Target, a bacterial zinc finger CGNR domain-containing protein: MNYSHGYPVRLIGGRLVLDFLNTADWSRDGTITHEKIDTLEDAKVWMHARGLPELDLPASAAELRDFRQSLRTLFLDWADGDEGLDRVNRTLQGIDGDVLARTENGAITSSNSLSLRQMIALSAFSALADPREAARIKLCPADNCGWLFLDETKNARRKWCSMESCGNRAKARRSYERSKGGSVRDR

Starting design, a 67-residue minibinder: SKKKTILILLVVVEFQELLLDKNPGKNIEKEKIIKDFKKFLKKYDKLFSEEDKEIAVEKYKAIFLGQ

Modelled complex:
Amino acid sequence: MNYSHGYPVRLIGGRLVLDFLNTADWSRDGTITHEKIDTLEDAKVWMHARGLPELDLPASAAELRDFRQSLRTLFLDWADGDEGLDRVNRTLQGIDGDVLARTENGAITSSNSLSLRQMIALSAFSALADPREAARIKLCPADNCGWLFLDETKNARRKWCSMESCGNRAKARRSYERSKGGSVRDR
Amino acid sequence: SKKKTILILLVVVEFQELLLDKNPGKNIEKEKIIKDFKKFLKKYDKLFSEEDKEIAVEKYKAIFLGQ
């Protein structure tokens, strides 16, 4: 599954909300260096790759990106994180209560229409409500990545969103700098 | 209540995440998925009544199984 710009969808966050936050790449100063959700069709491609059902989308990709930004500030614990928390709470408050109905066969059924943002807000709540899980959410240190992931390793020592990509690139850069300018201090 | 509905939806989402992690890219029969979800709900016996579990199953069907 590829976005409209041709990049593949990569799902390495370990939670729905984290995979959503990883739909862009960031520089170290928090500027987006690569946007992956240019249109709502990109969002649908991502949803399909993530295995989500058909969910109600906002009116525009810009609204979805704005929601992503609010949640990113919350997960990075920046000064604006309280706005992200308020955004999650308001989104969850929009979920309808139980709607019970009788089928043609007389059985009781319940249905609930969810939006994509509501599903993501449920994931955000789950990830942050458990302090042990929240403590394992980490920011990838690689340049022009900025991805978040849940470290599920037994010793909590995962450092990169992917060793096969960001980790190996960082190791190769460190080795190159050592060979070019003499010894460079290891991490 | 809305609080109970949110708790039920959190559990529904949790199961879906586990299902996808264990079975990437696989088609699993819907009846087996529902059976597995009912078994999964037993870990929430102290939180959910039997009615809550029935609601959880129906929400899972509607959201993820198109039922």
């Amino acid at each position: 599954m590829n976005y409209s710009h041709g990049y593949p969808v990569r799902l390495i966050g370990g939670r729905l909300v984290l995979d959503f936050l990883n739909t862009a790449d960031w520089s170290r100063d928090g500027t987006i260096t690569h946007e992956k959700i240019d249109t709502l069709e990109d969002a649908k491609v991502w949803m399909h790759a993530r295995g989500l059902p058909e969910l109600d989308l906002p009116a525009s990709a810009a609204e979805l990106r704005d929601f992503r930004q609010s949640l990113r500030t919350l997960f990075l614990d920046w000064a604006d994180g309280d706005e992200g928390l308020d955004r999650v709470n308001r989104t969850l408050q929009g979920i309808d209560g139980d709607v019970l109905a009788r089928t043609e066969n007389g059985a009781i059924t319940s249905s609930n229409s969810l939006s994509l943002r509501q599903m993501i807000a449920l994931s955000a709540f789950s990830a942050l409500a458990d302090p042990r899980e929240a403590a394992r959410i980490k920011l990838c240190p690689a340049d022009n990545c900025g991805w978040l992931f849940l470290d599920e390793t037994k010793n909590a020592r995962r450092k990169w969103c992917s060793m096969e990509s960001c980790g190996n690139r960082a190791k190769a850069r460190r080795s190159y700098e050592r060979s070019k300018g003499g010894s460079v201090r290891d991490r | 209540s809305k609080k109970k509905t949110i708790l039920i939806l959190l559990v529904v989402v949790e199961f879906q995440e586990l299902l996808l992690d264990k079975n990437p890219g696989k088609n699993i029969e819907k009846e087996k998925i529902i059976k597995d979800f009912k078994k999964f709900l037993k870990k929430y016996d102290k939180l959910f009544s039997e009615e809550d579990k029935e609601i959880a199953v129906e929400k899972y069907k509607a959201i993820f199984l198109g039922q």

The site combined a hydrophobic surface, including target Pro53, Ile95, Leu114, Met119, Leu122 and Phe125, with charged residues such as Arg15, Arg50 and Glu133. The binder met it with helices 1 and 3. All structures and binding effects described here were computed, not measured, and may be mistaken.

The first mutant carried Lys2→Tyr in helix 1, where the lysine had rested against target Gln93 and hydrogen-bonded to its backbone. This variant was predicted to engage the target less strongly than the starting design did. It could not be placed reliably on the target, perhaps because a rigid ring could not reach the backbone as the flexible lysine had.

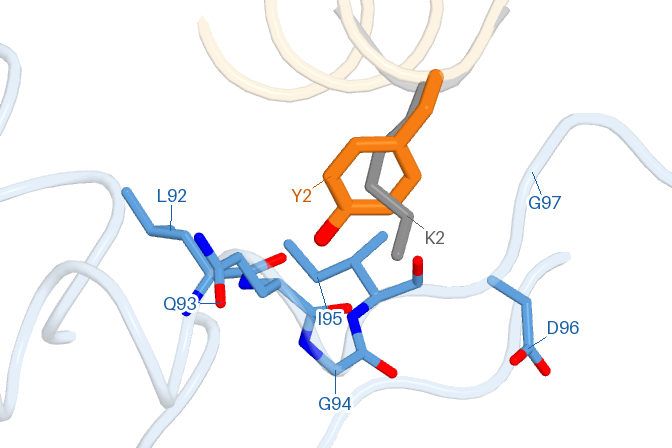
Lys2→Tyr laid onto the earlier pose near target Gln93 and Ile95, with the old side chain gray, the new one orange and target residues blue. Dashes in these pictures mark polar contacts in a single prediction; the text counts only contacts that most of the models share.

Lys2→Phe replaced the same lysine, again at its contact with target Gln93. The mutant was a weaker predicted binder than the starting design. Its binding mode was uncertain too, and since phenylalanine has no side-chain donor, loss of the hydrogen bond was a plausible cause. Lys2 stayed.

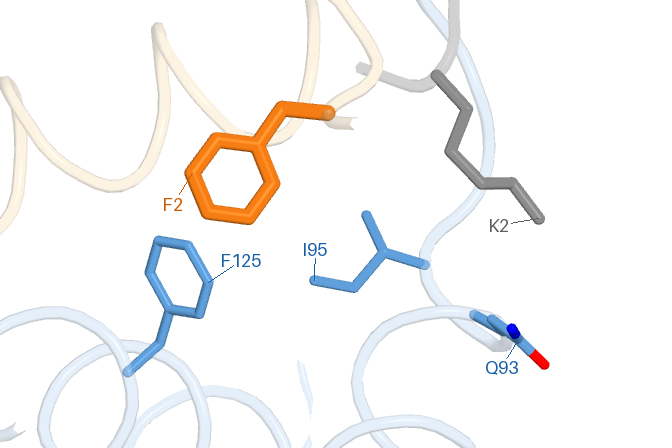
Lys2→Phe laid onto the earlier pose, with target Gln93, Ile95 and Phe125.

Leu10→Ala in helix 1 came with Glu58→Gln in helix 3. The leucine had packed against target Leu122 and Phe125, while the glutamate had only grazed target Ile108 and Ser110. Modelling suggested that the pair greatly enhanced recognition of the target, and this became the best design so far. Ala10 still touched target Phe125, and its backbone hydrogen-bonded to target Ser126; Gln58 made no lasting contact. Binder Lys2 gained a hydrogen bond to the backbone of target Ile95, and binder Ile6 and Val13 reached target Leu92 and Leu122, respectively, although binder Glu17 lost its salt bridge to target Arg50. The small alanine may have let helix 1 settle closer, but neither substitution was tested alone.

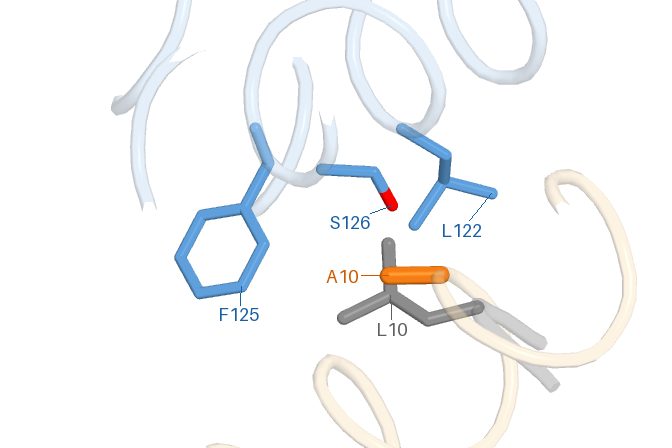
Leu10→Ala with target Leu122, Phe125 and Ser126.

The next mutant combined Lys2→Arg with Phe64→Ala. The lysine had bonded to the backbone of target Gln93 and Ile95, and the phenylalanine, in helix 3, had lain against target Pro53 and Met119. All told, the variant was expected to bind far more weakly than the best design so far, and it was dropped. No dependable structure of the complex emerged. Removing the ring probably cost hydrophobic packing, though the bulkier head of arginine could also have contributed.

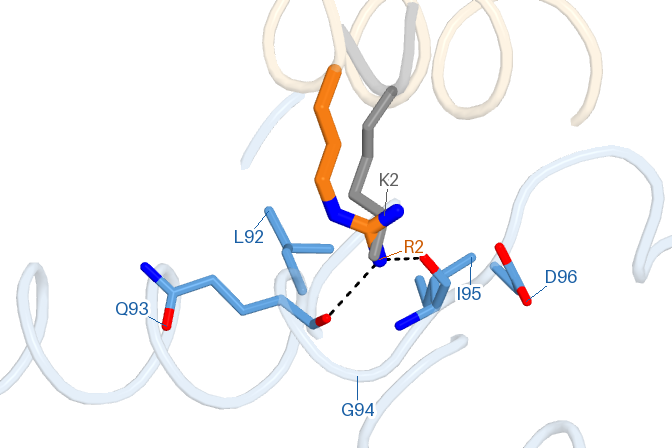
Lys2→Arg with target Leu92 through Asp96.

Glu14→Arg reversed a charge in helix 1, where the glutamate had sat near the likewise negative target Glu133. In the prediction, this variant engaged the target far more strongly than the best design so far did, and it was carried forward. Arg14 formed a salt bridge with target Glu133 and packed against target Arg15. Turning repulsion into attraction apparently outweighed the costs: binder Arg14 and Asp21 now lay near like charges, target Arg15 and Glu152, and binder Glu17 lost a salt bridge to target Arg15.

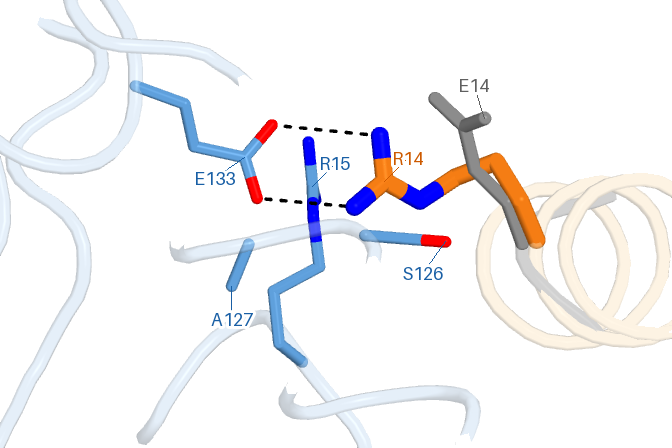
Glu14→Arg with target Arg15, Ser126, Ala127 and Glu133.

Leu9→Ile altered a helix 1 residue that had touched target Ile95 and Leu122. The mutant was modelled as a much weaker binder than the best design so far, so Leu9 remained. Ile9 kept target Leu122 but traded Ile95 for Leu114. Elsewhere, binder Lys2 gained packing against target Gln93, while binder Arg14 lost its packing against target Arg15. Leucine and isoleucine are the same size, so the likely problem was shape, as isoleucine branches closer to the backbone.

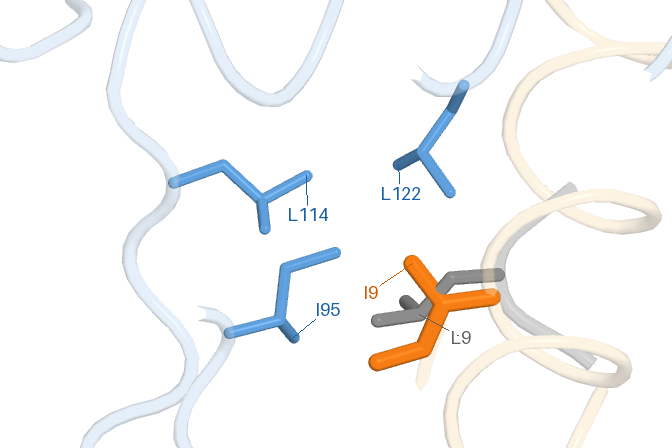
Leu9→Ile with target Ile95, Leu114 and Leu122.

Further along helix 1, Leu20→Phe replaced a side chain that had rested on target Gly51. Our model suggested that the substitution enhanced recognition of the target, and it was kept. Phe20 lay against target Leu11 and Arg50 instead. The broad ring probably covered more surface, and aromatic faces pair well with both leucine and arginine.

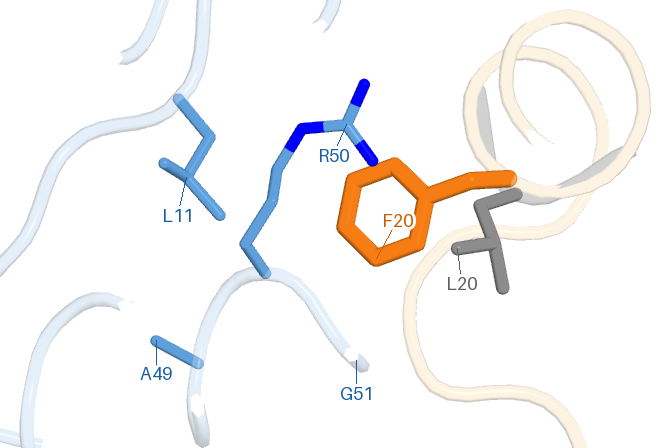
Leu20→Phe with target Leu11, Ala49, Arg50 and Gly51.

Glu17→Phe changed a helix 1 residue that had packed against target Arg15 and Leu16 and hydrogen-bonded to target Ser123 and the Leu16 backbone. Overall, the variant was computed to bind far more weakly than the best design so far and was set aside. Its position on the target was unresolved. A large nonpolar ring presumably could not satisfy the polar groups that the carboxylate had paired with.

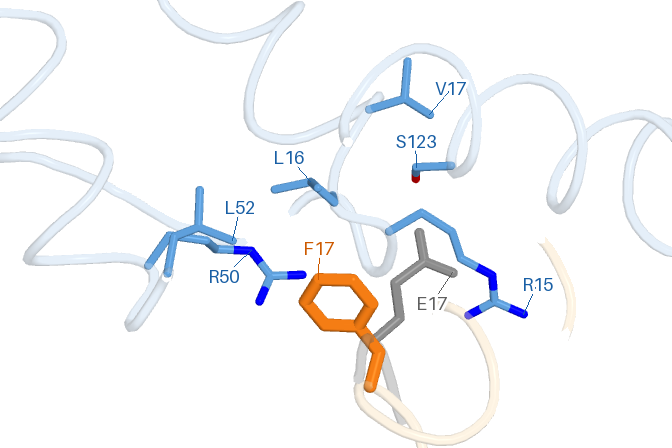
Glu17→Phe with target Arg15, Leu16, Arg50 and Ser123.

Phe64→Trp enlarged the helix 3 ring that had contacted target Pro53 and Met119. This variant was predicted to engage the target about as strongly as the best design so far did, and Phe64 was retained. Trp64 had the same partners, while binder Ile63 lost contact with target Leu114. Either aromatic residue seemed sufficient for this patch.

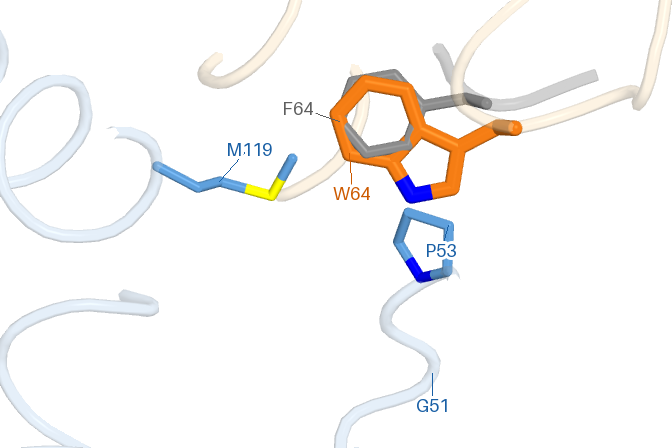
Phe64→Trp with target Gly51, Pro53 and Met119.

Ile6→Phe in helix 1 and Ile63→Phe in helix 3 replaced residues that had touched target Leu92 and Leu114, respectively. The mutant was a far weaker predicted binder than the best design so far and was not kept. Phe6 met target Ile95, Leu122 and Phe125, and Phe63 stayed on target Leu114. New packing appeared elsewhere, but binder Lys2 lost its hydrogen bonds to the target backbone and binder Leu9 lost target Ile95. The ring at position 6 may have crowded its neighbours, though the substitutions were not separated.

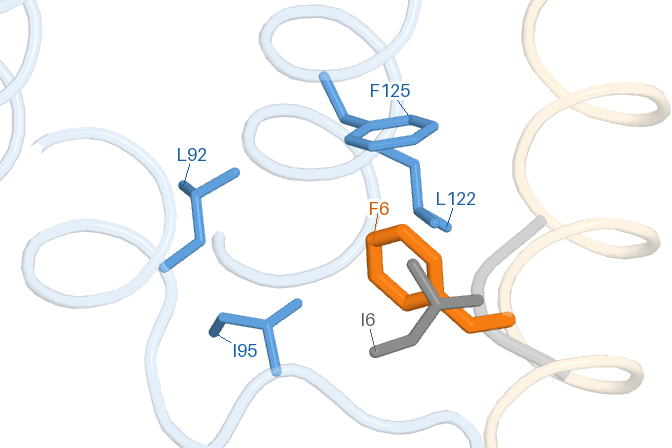
Ile6→Phe with target Leu92, Ile95, Leu122 and Phe125.

Ala62→Ser was paired with Gln67→Asn. The alanine, in helix 3, had sat against target Ser110, and the terminal glutamine had no stable partner. Modelling suggested that the pair had little effect on recognition, leaving the best design so far unchanged. Ser62 touched and hydrogen-bonded to target Asn112, while Asn67 remained free. The new bond may simply have replaced one with water.

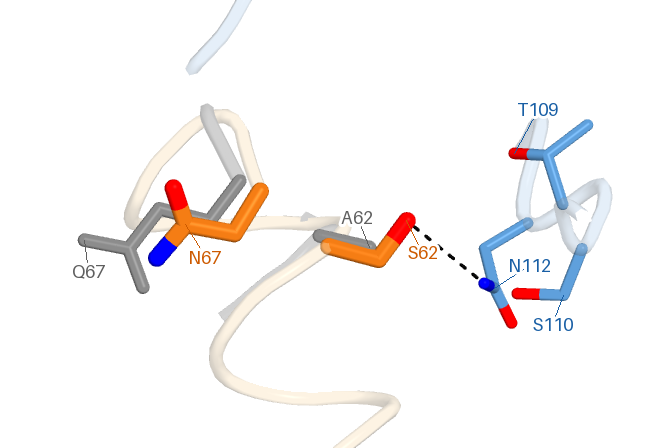
Ala62→Ser and Gln67→Asn with target Thr109, Ser110 and Asn112.

Ile55→Tyr and Ile63→Val both lay in helix 3, where Ile55 had made no persistent contact and Ile63 had leaned on target Leu114. All told, the variant was expected to bind much like the best design so far, which stayed in place. Tyr55 found no steady partner, Val63 only brushed target Pro53, Leu114 and Met119, and binder Val13 gained contact with target Ser123. Close packing at position 63 therefore seemed dispensable, at least in this pairing.

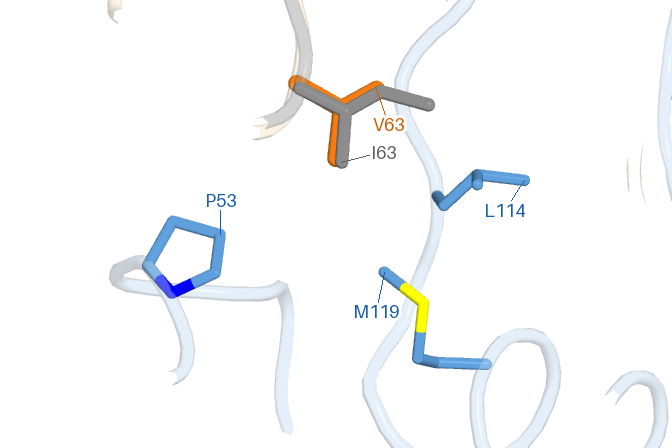
Ile63→Val with target Pro53, Leu114 and Met119.

Glu17→Val put a short, branched side chain where the glutamate had met target Arg15, Leu16 and Ser123. As modelled, this variant engaged the target far less strongly than the best design so far did, and Glu17 stayed. Val17 scarcely reached target Leu16 and Arg50, and binder Phe20 came off target Leu11. A new salt bridge from binder Asp21 to target Arg50 apparently could not make up for the missing hydrogen bonds.

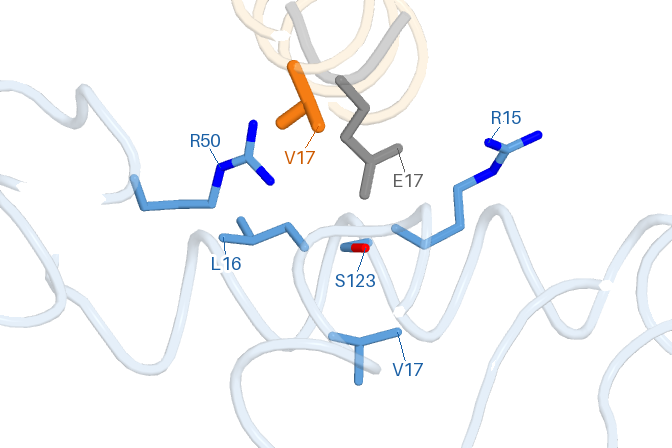
Glu17→Val with target Arg15, Leu16, Arg50 and Ser123.

Val13→Ile and Glu17→Ser sat a turn apart in helix 1. The valine had packed against target Met119 and Leu122, and the glutamate had engaged target Arg15, Leu16 and Ser123. The mutant was computed to be a much weaker binder than the best design so far and was dropped. Ile13 added contact with target Ser123. Ser17 kept target Arg15 and the bond to the Leu16 backbone, but hydrogen-bonded to target Arg50 in place of Ser123. Binder Arg14 gained a salt bridge to target Asp130 and stopped packing against target Arg15. Serine may have lacked the reach and charge of glutamate, although the larger Ile13 could share the blame.

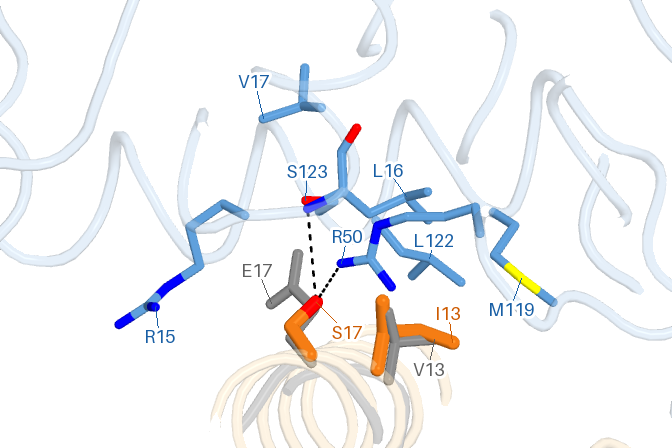
Glu17→Ser and Val13→Ile with target Arg15, Leu16, Arg50, Met119, Leu122 and Ser123.

Ala10→Val came with Glu17→Ile. The alanine had touched target Phe125, and the glutamate target Arg15, Leu16 and Ser123. Our model suggested that the pair severely hindered recognition relative to the best design so far, and neither was adopted. Val10 contacted target Leu122, Phe125 and Ser126, while Ile17 touched only target Arg50. Binder Ile6 and Arg14 gained contacts, but binder Val13 lost target Leu122 and binder Phe20 lost target Leu11. Losing the glutamate's hydrogen bonds could have been enough, so the effect of Val10 remained unclear.

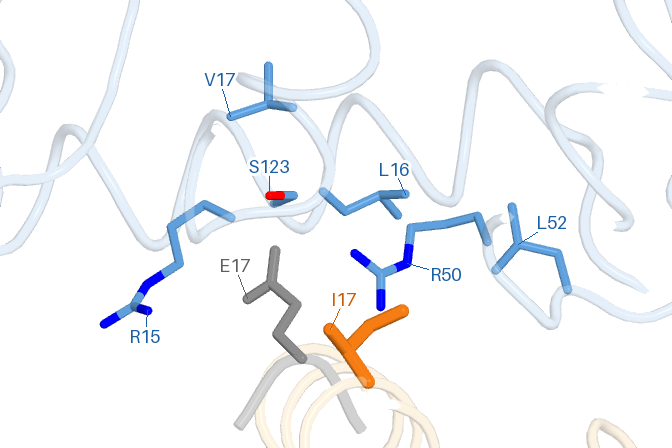
Glu17→Ile with target Arg15, Leu16, Arg50 and Ser123.

Ile6→Tyr was combined with Phe20→Ile. The isoleucine had rested on target Leu92, and the phenylalanine on target Leu11 and Arg50. On balance, the variant was predicted to bind far more weakly than the best design so far and was not kept. Tyr6 stayed on target Leu92 and hydrogen-bonded to the backbone there and at target Gln93, while binder Lys2 lost its bond to target Ile95. Ile20 reached only target Gly51, as leucine had. Binder Glu17 and Asp21 gained salt bridges to target Arg15 and Arg50, respectively, but the missing ring at position 20, the added bulk at position 6, or both probably counted for more.

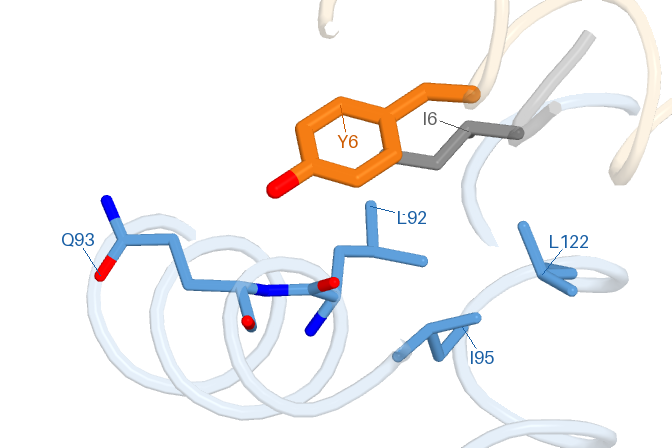
Ile6→Tyr with target Leu92, Gln93, Ile95 and Leu122.

The best design overall carried Leu10→Ala, Glu14→Arg, Leu20→Phe and Glu58→Gln, and was predicted to bind far more strongly than the starting design: SKKKTILILAVVVRFQELLFDKNPGKNIEKEKIIKDFKKFLKKYDKLFSEEDKEIAVQKYKAIFLGQ

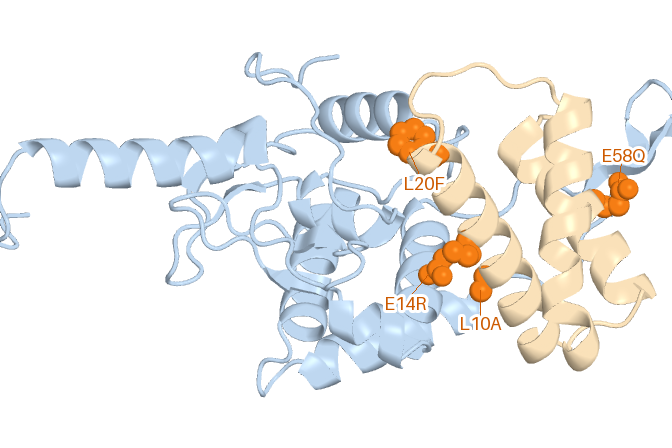
The final complex, with the target pale blue, the binder pale orange and the side chains that differ from the start as orange spheres.

For this target, the predictions favored an interface carried mainly by helix 1. Binder Ile6, Leu7, Leu9, Ala10 and Val13 covered the hydrophobic surface around target Leu122 and Phe125, with leucine preferred to isoleucine at position 9 and, probably, a small residue preferred at 10. Around that core, the binder did best with lysine at 2 to bond to the target backbone, arginine at 14 facing target Glu133, glutamate at 17 to bond to target Leu16 and Ser123, and an aromatic ring at 20 against target Leu11 and Arg50. Helix 3 was more tolerant, accepting serine at 62, valine at 63 and either phenylalanine or tryptophan at 64.

The predictions disfavored aromatic residues at binder position 2, a negative charge at 14 and every variant that replaced Glu17. Rings at position 6 and alanine at 64 also looked best avoided, although they were seen only alongside other substitutions.